The target was an RCK N-terminal domain-containing protein from the TACK group: MRTLLIGGSHQAYFAANAIREIDPEGKLIMIEFTSEKVEVLSKTFPFAEVILQEINEVESYIKGNASILDAVISATESDSLNLRYCKAARESAVPLVISILNNPLNQEIFLKEGITYIINPHSIIPIELSEILGGSANILYRSPKNNVLVASIKISDERLLLELKRTLDQSSDVSAVFVSQAGEITSSLNEADLGGRLYLIGSERSIDKMLKVARKVVRR

The starting design was an 86-residue minibinder: MTRLERAIRRILRAALRFVRRRIRERREDDDDDDDDDEELIEAGAQFAGSAISALTGAGFDPSRERYVIPGREYISRLLPLRRRRR

The predicted pose of the binder on its target:
């Protein structure tokens, strides 16, 4: 597999290592914008071909090489540059087009332009903080057009479990999965135990109701 | 089939069930926008990815940032991003 990786952010360092582990026989081409960065990356990733390009020349490089590229990953610190490069790759029929998303508020713009493989490296922060701080209720994703929320609730006691079960039974537009501490999955709260997390997807109204219940019970 | 594979399959089924239902309901109520379907698919992928990450991520690995490679992209390919074909 032949992959083009654009940009030298810390995400690009992690991406280069991950690509090597997934596809050790593949070709990795890395673009950077200063000769100093090209030299550093060439030493760090001797298995990769690191090339210097001007910011405004990258689109022409993509178009000129699209026929031999299996994937383009744009990982610059600029979402506007990432969008430009991903559009050029998609318009040139590169099979796999992936972007890092630096500002989560830009996700809709990428989706509207047909860029569907989007990696937000900060999306793990609320999940991990929820685990560390013992937070009971968290919004993990919001769909801006469809009024859909994705949320999680840590089941800390029996009263919370009973209230959530009642509220969920009243909410036909919510789908749920429970993940126990032991790593078991159920689609029903009847088999849920304490210490696990309930994952929810549904309408904004129904999910807000579930979150309100969780926050009220936890405070007491 | 392993316990982990069964668990992942259950999560994916729950996500697919939600997305399929909401797409059907939207098409029955009004003229559909394909971009709206793509947002529903992404919401399903986020739901599935979050639950699978909770199963598999016992500890944070900074060198992988986990969400870069295995969880998120994998889920997107198995769920709503299959609709990228159309």
């Amino acid at each position: 597999m032949r992959t083009l990786l654009i940009g030298g952010s810390h995400q690009a360092y992690f991406a280069a290592n991950a690509i090597r582990e997934i596809d050790p026989e593949g070709k990795l081409i890395m673009i950077e914008f200063t000769s100093e960065k090209v030299e550093v990356l060439s030493k760090t990733f001797p298995f990769a071909e690191v090339i210097l390009q001007e910011i405004n020349e990258v689109e022409s490089y993509i178009k000129g090489n699209a026929s031999i590229l299996d994937a383009v990953i744009s990982a610059t610190e600029s979402d506007s540059l990432n969008l430009r490069y991903c559009k050029a790759a998609r318009e040139s029929a590169v099979p796999l087009v992936i972007s890092i998303l630096n500002n989560p508020l830009n996700q809709e713009i990428f989706l509207k332009e047909g860029i569907t493989y989007i990696i937000n490296p900060h999306s793990i922060i609320p999940i991990e903080l929820s685990e560390i701080l013992g937070g009971s209720a968290n919004i993990l994703y919001r769909s801006p057009k469809n009024n859909v929320l994705v949320a999680s609730i840590k089941i800390s006691d029996e009263r919370l479990l009973l209230e959530l079960k009642r509220t969920l039974d009243q909410s036909s537009d919510v789908s749920a999965v429970f993940v126990s501490q032991a790593g078991e999955i159920t689609s029903s709260l009847n088999e849920a135990d304490l210490g696990g997390r309930l994952y929810l997807i549904g309408s904004e109204r129904s999910i807000d109701k579930m979150l309100k219940v969780a926050r009220k019970v936890v405070r007491r | 089939m392993t316990r982990l594979e069964r668990a992942i399959r259950r999560i994916l089924r729950a996500a697919l069930r939600f997305v399929r239902r909401r797409i059907r309901e939207r098409r029955e109520d009004d003229d559909d926008d394909d971009d709206d379907d793509e947002e529903l698919i992404e919401a399903g992928a986020q739901f599935a990815g979050s639950a699978i990450s909770a199963l598999t991520g016992a500890g944070f690995d900074p060198s992988r940032e986990r969400y870069v490679i295995p969880g998120r992209e994998y889920i997107s390919r198995l769920l709503p991003l299959r609709r990228r074909r159309r």

The site lay mainly on the target's strands, where Val148, Val150, Val177, Ile185 and Ile201 offered nonpolar surface alongside Tyr141 and Tyr199, with polar groups at Ser143, Lys145 and Asn146. Two binder helices rested against it. All structures were computer models, and the effects on binding were predicted from them rather than measured. Each variant was made by editing the best design so far.

The first variant combined Arg22His and Phe60His. Arg22, in the binder's first helix, had hydrogen-bonded to the backbone of target Asn146, while loop residue Phe60 had no steady contact. The pair was disfavored by the calculation and dropped. No reliable pose emerged. Histidine may have been too short to reach that backbone, although the two edits were not separated.

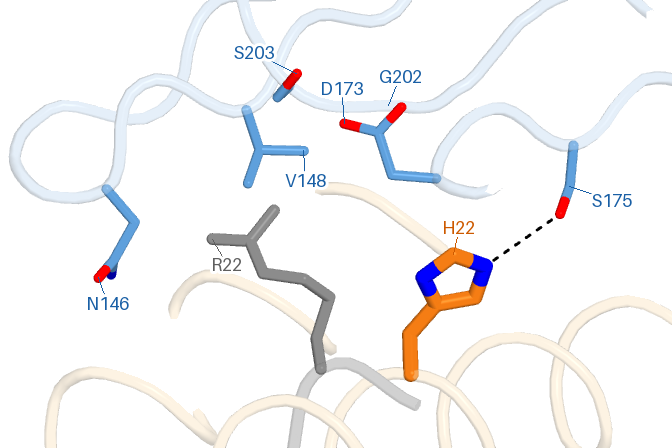
Arg22His near target Asn146 and Asp173, with the old side chain gray, the new one orange and target residues blue. The close-ups each come from a single predicted structure, whose polar contacts are dashed; the text goes by what most predictions agree on, which may be fewer bonds.

Next came Phe47Leu, Phe60Leu and Arg66Lys. From the second helix, Phe47 had lain against target Val150, Val177, Tyr199, Leu200 and Ile201. Of the loop residues, Phe60 had no regular partner and Arg66 only grazed target Ile124. This set was predicted to be strongly deleterious, and the binder could not be placed with confidence. Leucine plausibly underfilled the space left by the ring, though the loop edits may have contributed.

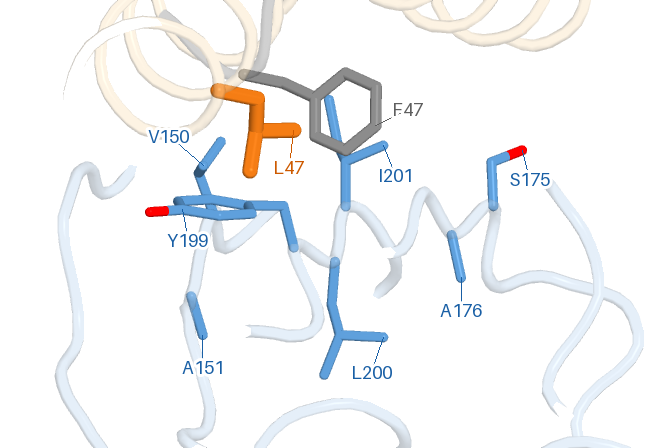
Phe47Leu overlaid on the earlier pose, among target Val150, Tyr199 and Ile201.

Phe18His was paired with Ser50Thr. Phe18, in the first helix, had covered target Val148, Ser175, Ile201 and Gly202, and Ser50, in the second, touched target Tyr199. The calculation strongly disfavored the variant and left its placement uncertain. A polar ring on a largely nonpolar patch was one possible cause, and the added branch of threonine another.

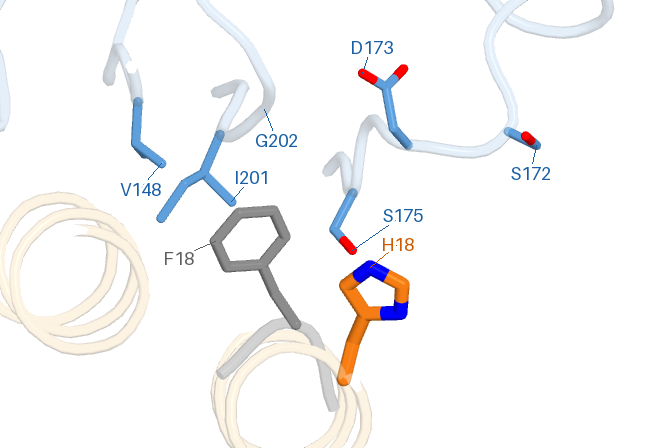
Phe18His overlaid on the earlier pose, beside target Val148, Ser175 and Ile201.

Ser63Asn, Arg64Met and Arg84Lys changed loop residues that had no lasting contact with the target. Together they were predicted to be neutral and were not kept. The replacements also stayed free, which probably explained the tolerance, although the pose shifted and binder Glu39 gained a hydrogen bond to the backbone of target Asn146.

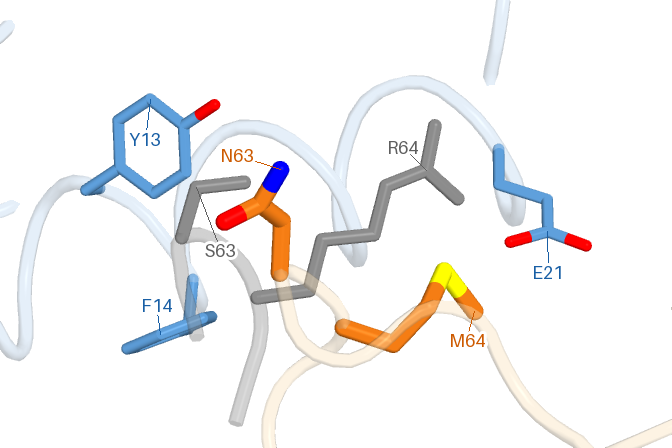
Arg64Met and Ser63Asn, shown with target Tyr13, Phe14 and Glu21.

Ala43Val enlarged a second-helix residue that had sat against target Tyr141. This lone edit was strongly disfavored by the calculation. No dependable pose remained to inspect, but the branched side chain may have crowded a close fit between helix and target. Valine also generally suits helices less well than alanine.

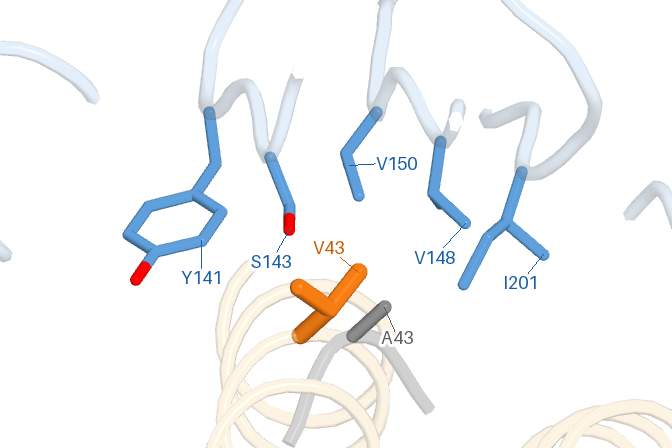
Ala43Val beside target Tyr141, Val148 and Val150.

Asp36Arg reversed the charge of a second-helix residue whose backbone had hydrogen-bonded to target Asn146. The edit was predicted to be beneficial and was carried forward. Arg36 kept that bond, lay against target Lys145 and hydrogen-bonded to its backbone, while binder Ala54 gained contact with target Val179. Since arginine and lysine are both positive, longer reach was a likelier explanation than charge pairing.

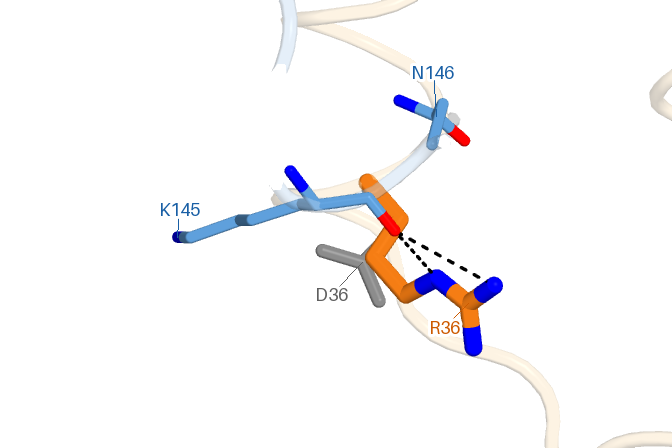
Asp36Arg beside target Lys145 and Asn146, with the old binder overlaid on the new pose.

Phe18Leu removed the ring that had rested on target Val148, Ser175, Ile201 and Gly202. The prediction was strongly deleterious, with no trustworthy placement of the binder. Nonpolar character alone was apparently insufficient here, and the patch may have needed the broad, flat face of phenylalanine.

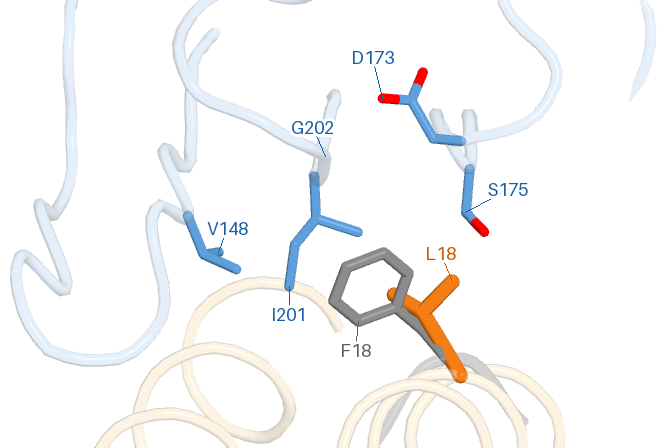
Phe18Leu overlaid on the earlier pose, near target Val148, Ile201 and Gly202.

Another variant carried Met1Ile and Asp35Val. Met1 had no steady partner, and Asp35, in the second helix, just brushed target Lys145. The calculation strongly disfavored the pair and yielded no convincing pose. Valine may have removed a useful attraction to the lysine or disturbed the helix, but such sparse contacts did not explain so large an effect.

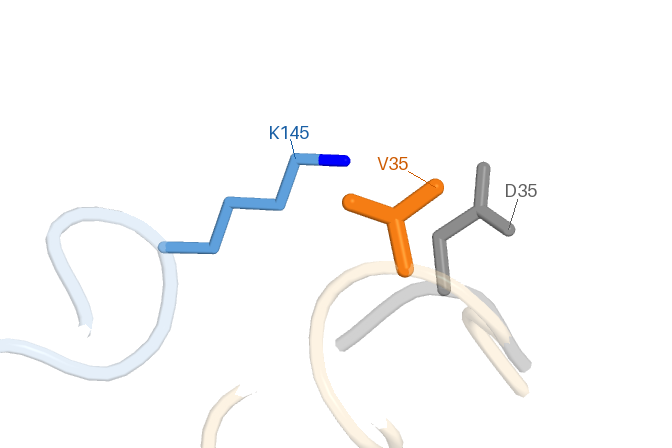
Asp35Val overlaid on the earlier pose, next to target Lys145.

Gln46Val and Ala58Val both fell in the second helix. Gln46 had leaned on target Tyr141, while Ala58 scarcely reached target Gln181 and Gly183. Favored by the calculation, this variant became the best design so far. In a shifted pose, Val46 met target Leu140 as well as Tyr141, Val58 had no steady contact, and binder Glu65 left target Phe14. The added nonpolar packing at position 46 was a plausible reason, although neither edit was tested alone.

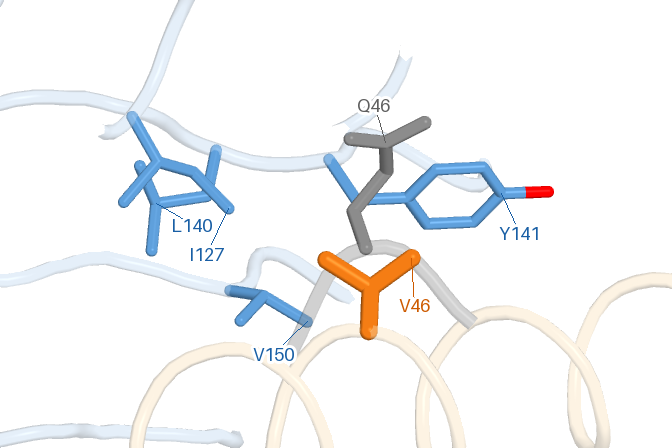
Gln46Val beside target Leu140 and Tyr141.

Glu39Asp was then combined with Ser50His. Glu39, in the second helix, had hydrogen-bonded to target Ser143 and formed a salt bridge with target Lys145, while Ser50 touched target Tyr199. The combination was predicted to be deleterious. As the pose shifted, Asp39 lost the salt bridge but hydrogen-bonded to target Tyr141, Ser143, Asn146 and the Lys145 backbone, and His50 met target Leu140 and Tyr199. These richer contacts did not readily account for the decline.

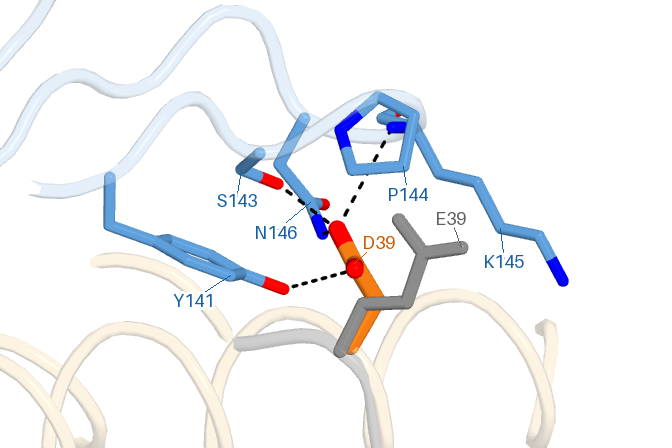
Glu39Asp among target Tyr141, Ser143 and Lys145, with the old binder overlaid on the new pose.

Leu4Gln, Ala14Ile and Ala54Arg came together. In the first helix, Leu4 had no regular partner and Ala14 hardly reached target Val177. In the second, Ala54 had rested on target Tyr199. The calculation favored the variant, and all three edits were kept. Ile14 now pressed against target Val177, while Arg54 lay along target Val179 and Tyr199 and formed a salt bridge with target Glu131. Gln4 stayed free. With the pose shifted, binder Arg3 also packed against target Glu184, and binder Arg10 hydrogen-bonded to target Ser187. Larger side chains probably filled space the alanines had left, but no single edit could be credited.

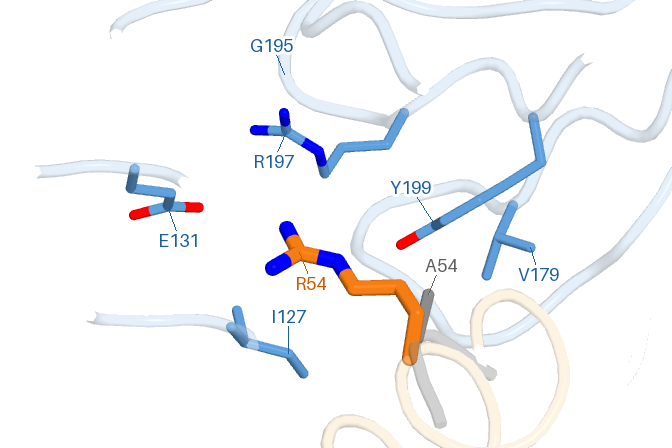
Ala54Arg near target Glu131, Val179 and Tyr199, with the old binder overlaid on the new pose.

Tyr67Leu altered a loop residue with no persistent target contact. It was neutral in the calculation and was set aside. Leu67 likewise found no partner, suggesting that the position mattered little, although the pose moved and binder Arg3 lost its packing against target Glu184.

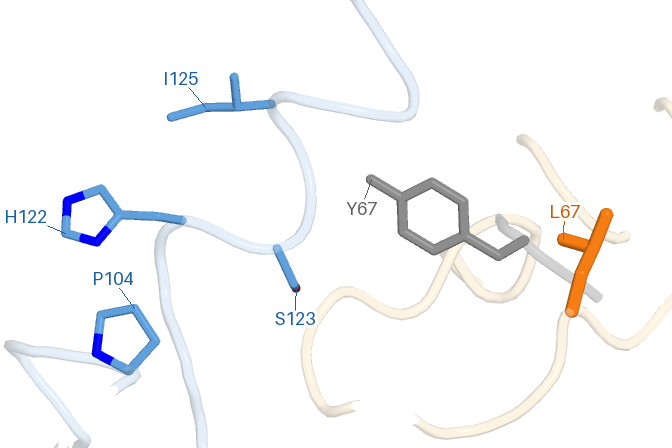
Tyr67Leu, shown with target Pro104, His122 and Ile125.

Ser50His was then tried alone, replacing the serine beside target Tyr199. The prediction was essentially unchanged, so serine stayed. In a shifted pose, His50 touched target Ile127, Leu140 and Tyr199 and hydrogen-bonded to target Glu131. Binder Arg54 gained a salt bridge to target Glu128, but binder Phe47 lost contact with target Ala176. Gains and losses may have cancelled.

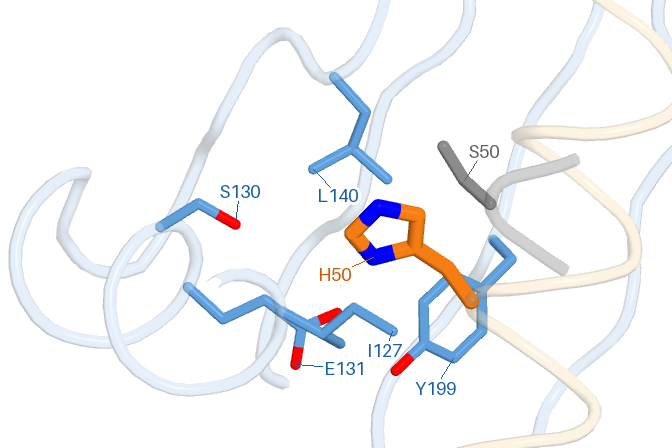
Ser50His among target Ile127, Glu131, Leu140 and Tyr199.

Arg54His replaced the side chain that had paired with target Glu131 and lain on target Val179 and Tyr199. This edit was predicted to be neutral and was not adopted. The pose shifted and the salt bridge disappeared, but His54 retained the packing, touched target Arg197 and hydrogen-bonded to target Tyr199. The salt bridge therefore seemed replaceable.

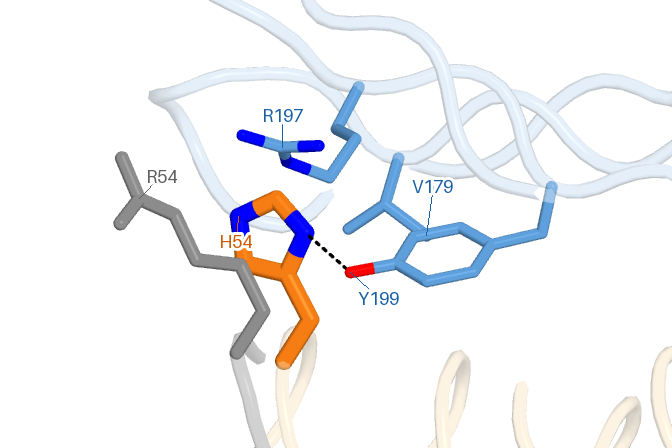
Arg54His beside target Val179, Arg197 and Tyr199, with the old binder overlaid on the new pose.

Glu39Asp returned alongside Gly59Glu. Glu39 had hydrogen-bonded to target Ser143 and rested on target Lys145, whereas loop residue Gly59 had no steady contact. The calculation neither favored nor disfavored the pair, which was not kept. In a shifted pose, Asp39 bonded to target Tyr141 and Ser143 but left Lys145, Glu59 remained free, and binder Arg3 lost its packing against target Glu184. The new hydrogen bond perhaps offset the lost packing.

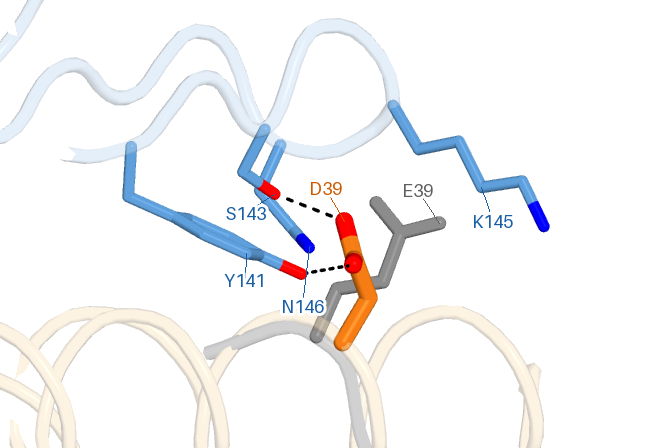
Glu39Asp near target Tyr141 and Ser143, with the old binder overlaid on the new pose.

Phe47Glu was combined with Arg64Glu. Phe47 had nestled among target Val150, Ala176, Val177, Tyr199, Leu200 and Ile201, while loop residue Arg64 had no regular partner. The variant was predicted to be strongly deleterious, and no credible pose was found. The cost of burying a carboxylate in nonpolar surroundings was the likeliest cause, though the loop edit could not be excluded.

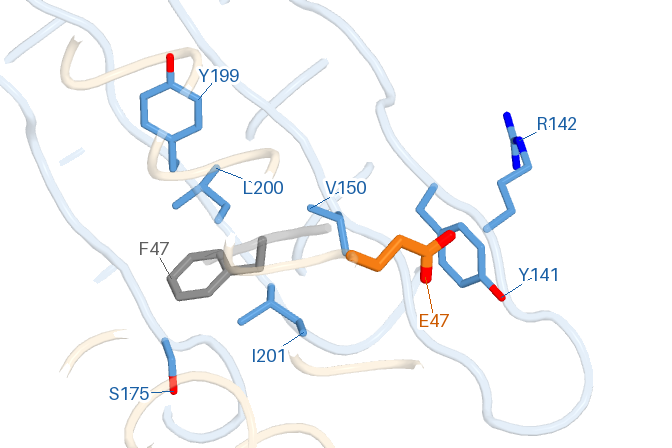
Phe47Glu overlaid on the earlier pose, among target Val150, Tyr199 and Ile201.

The best design overall carried Leu4Gln, Ala14Ile, Asp36Arg, Gln46Val, Ala54Arg and Ala58Val. It was strongly favored over the start by the calculation, and its interface was modelled with confidence.

Its sequence was: MTRQERAIRRILRIALRFVRRRIRERREDDDDDDDRDEELIEAGAVFAGSAISRLTGVGFDPSRERYVIPGREYISRLLPLRRRRR

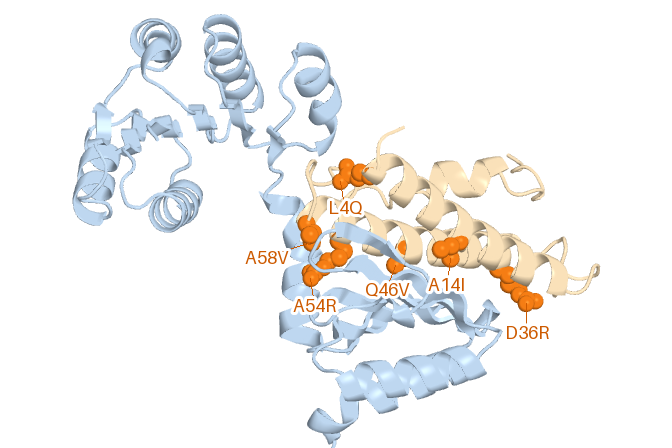
The final complex, with the target pale blue, the binder pale orange and side chains that differ from the start as orange spheres.

Overall, the predictions favored a nonpolar core built on phenylalanines at binder positions 18 and 47, covering the target strands around Val148, Val150 and Ile201, with a small alanine at 43 against target Tyr141. They also favored designs that extended this core with isoleucine at 14 on target Val177, valine at 46 on target Leu140 and Tyr141, and arginine at 54 on target Val179 and Tyr199, although each arrived with other edits. Histidine served about equally at 54.

At the polar edge, the calculation preferred arginine at binder position 36, reaching the backbone of target Lys145. The favored design also retained Arg22, Asp35 and Glu39 for polar contacts with the target stretch from Ser143 to Asn147. The clearest things to avoid were leucine at binder position 18 and valine at 43, followed, on evidence from combined edits, by loss of the ring at 47 or replacement of Asp35 or Arg22. Edits confined to loops brought no predicted gain, and extra contacts did not guarantee one.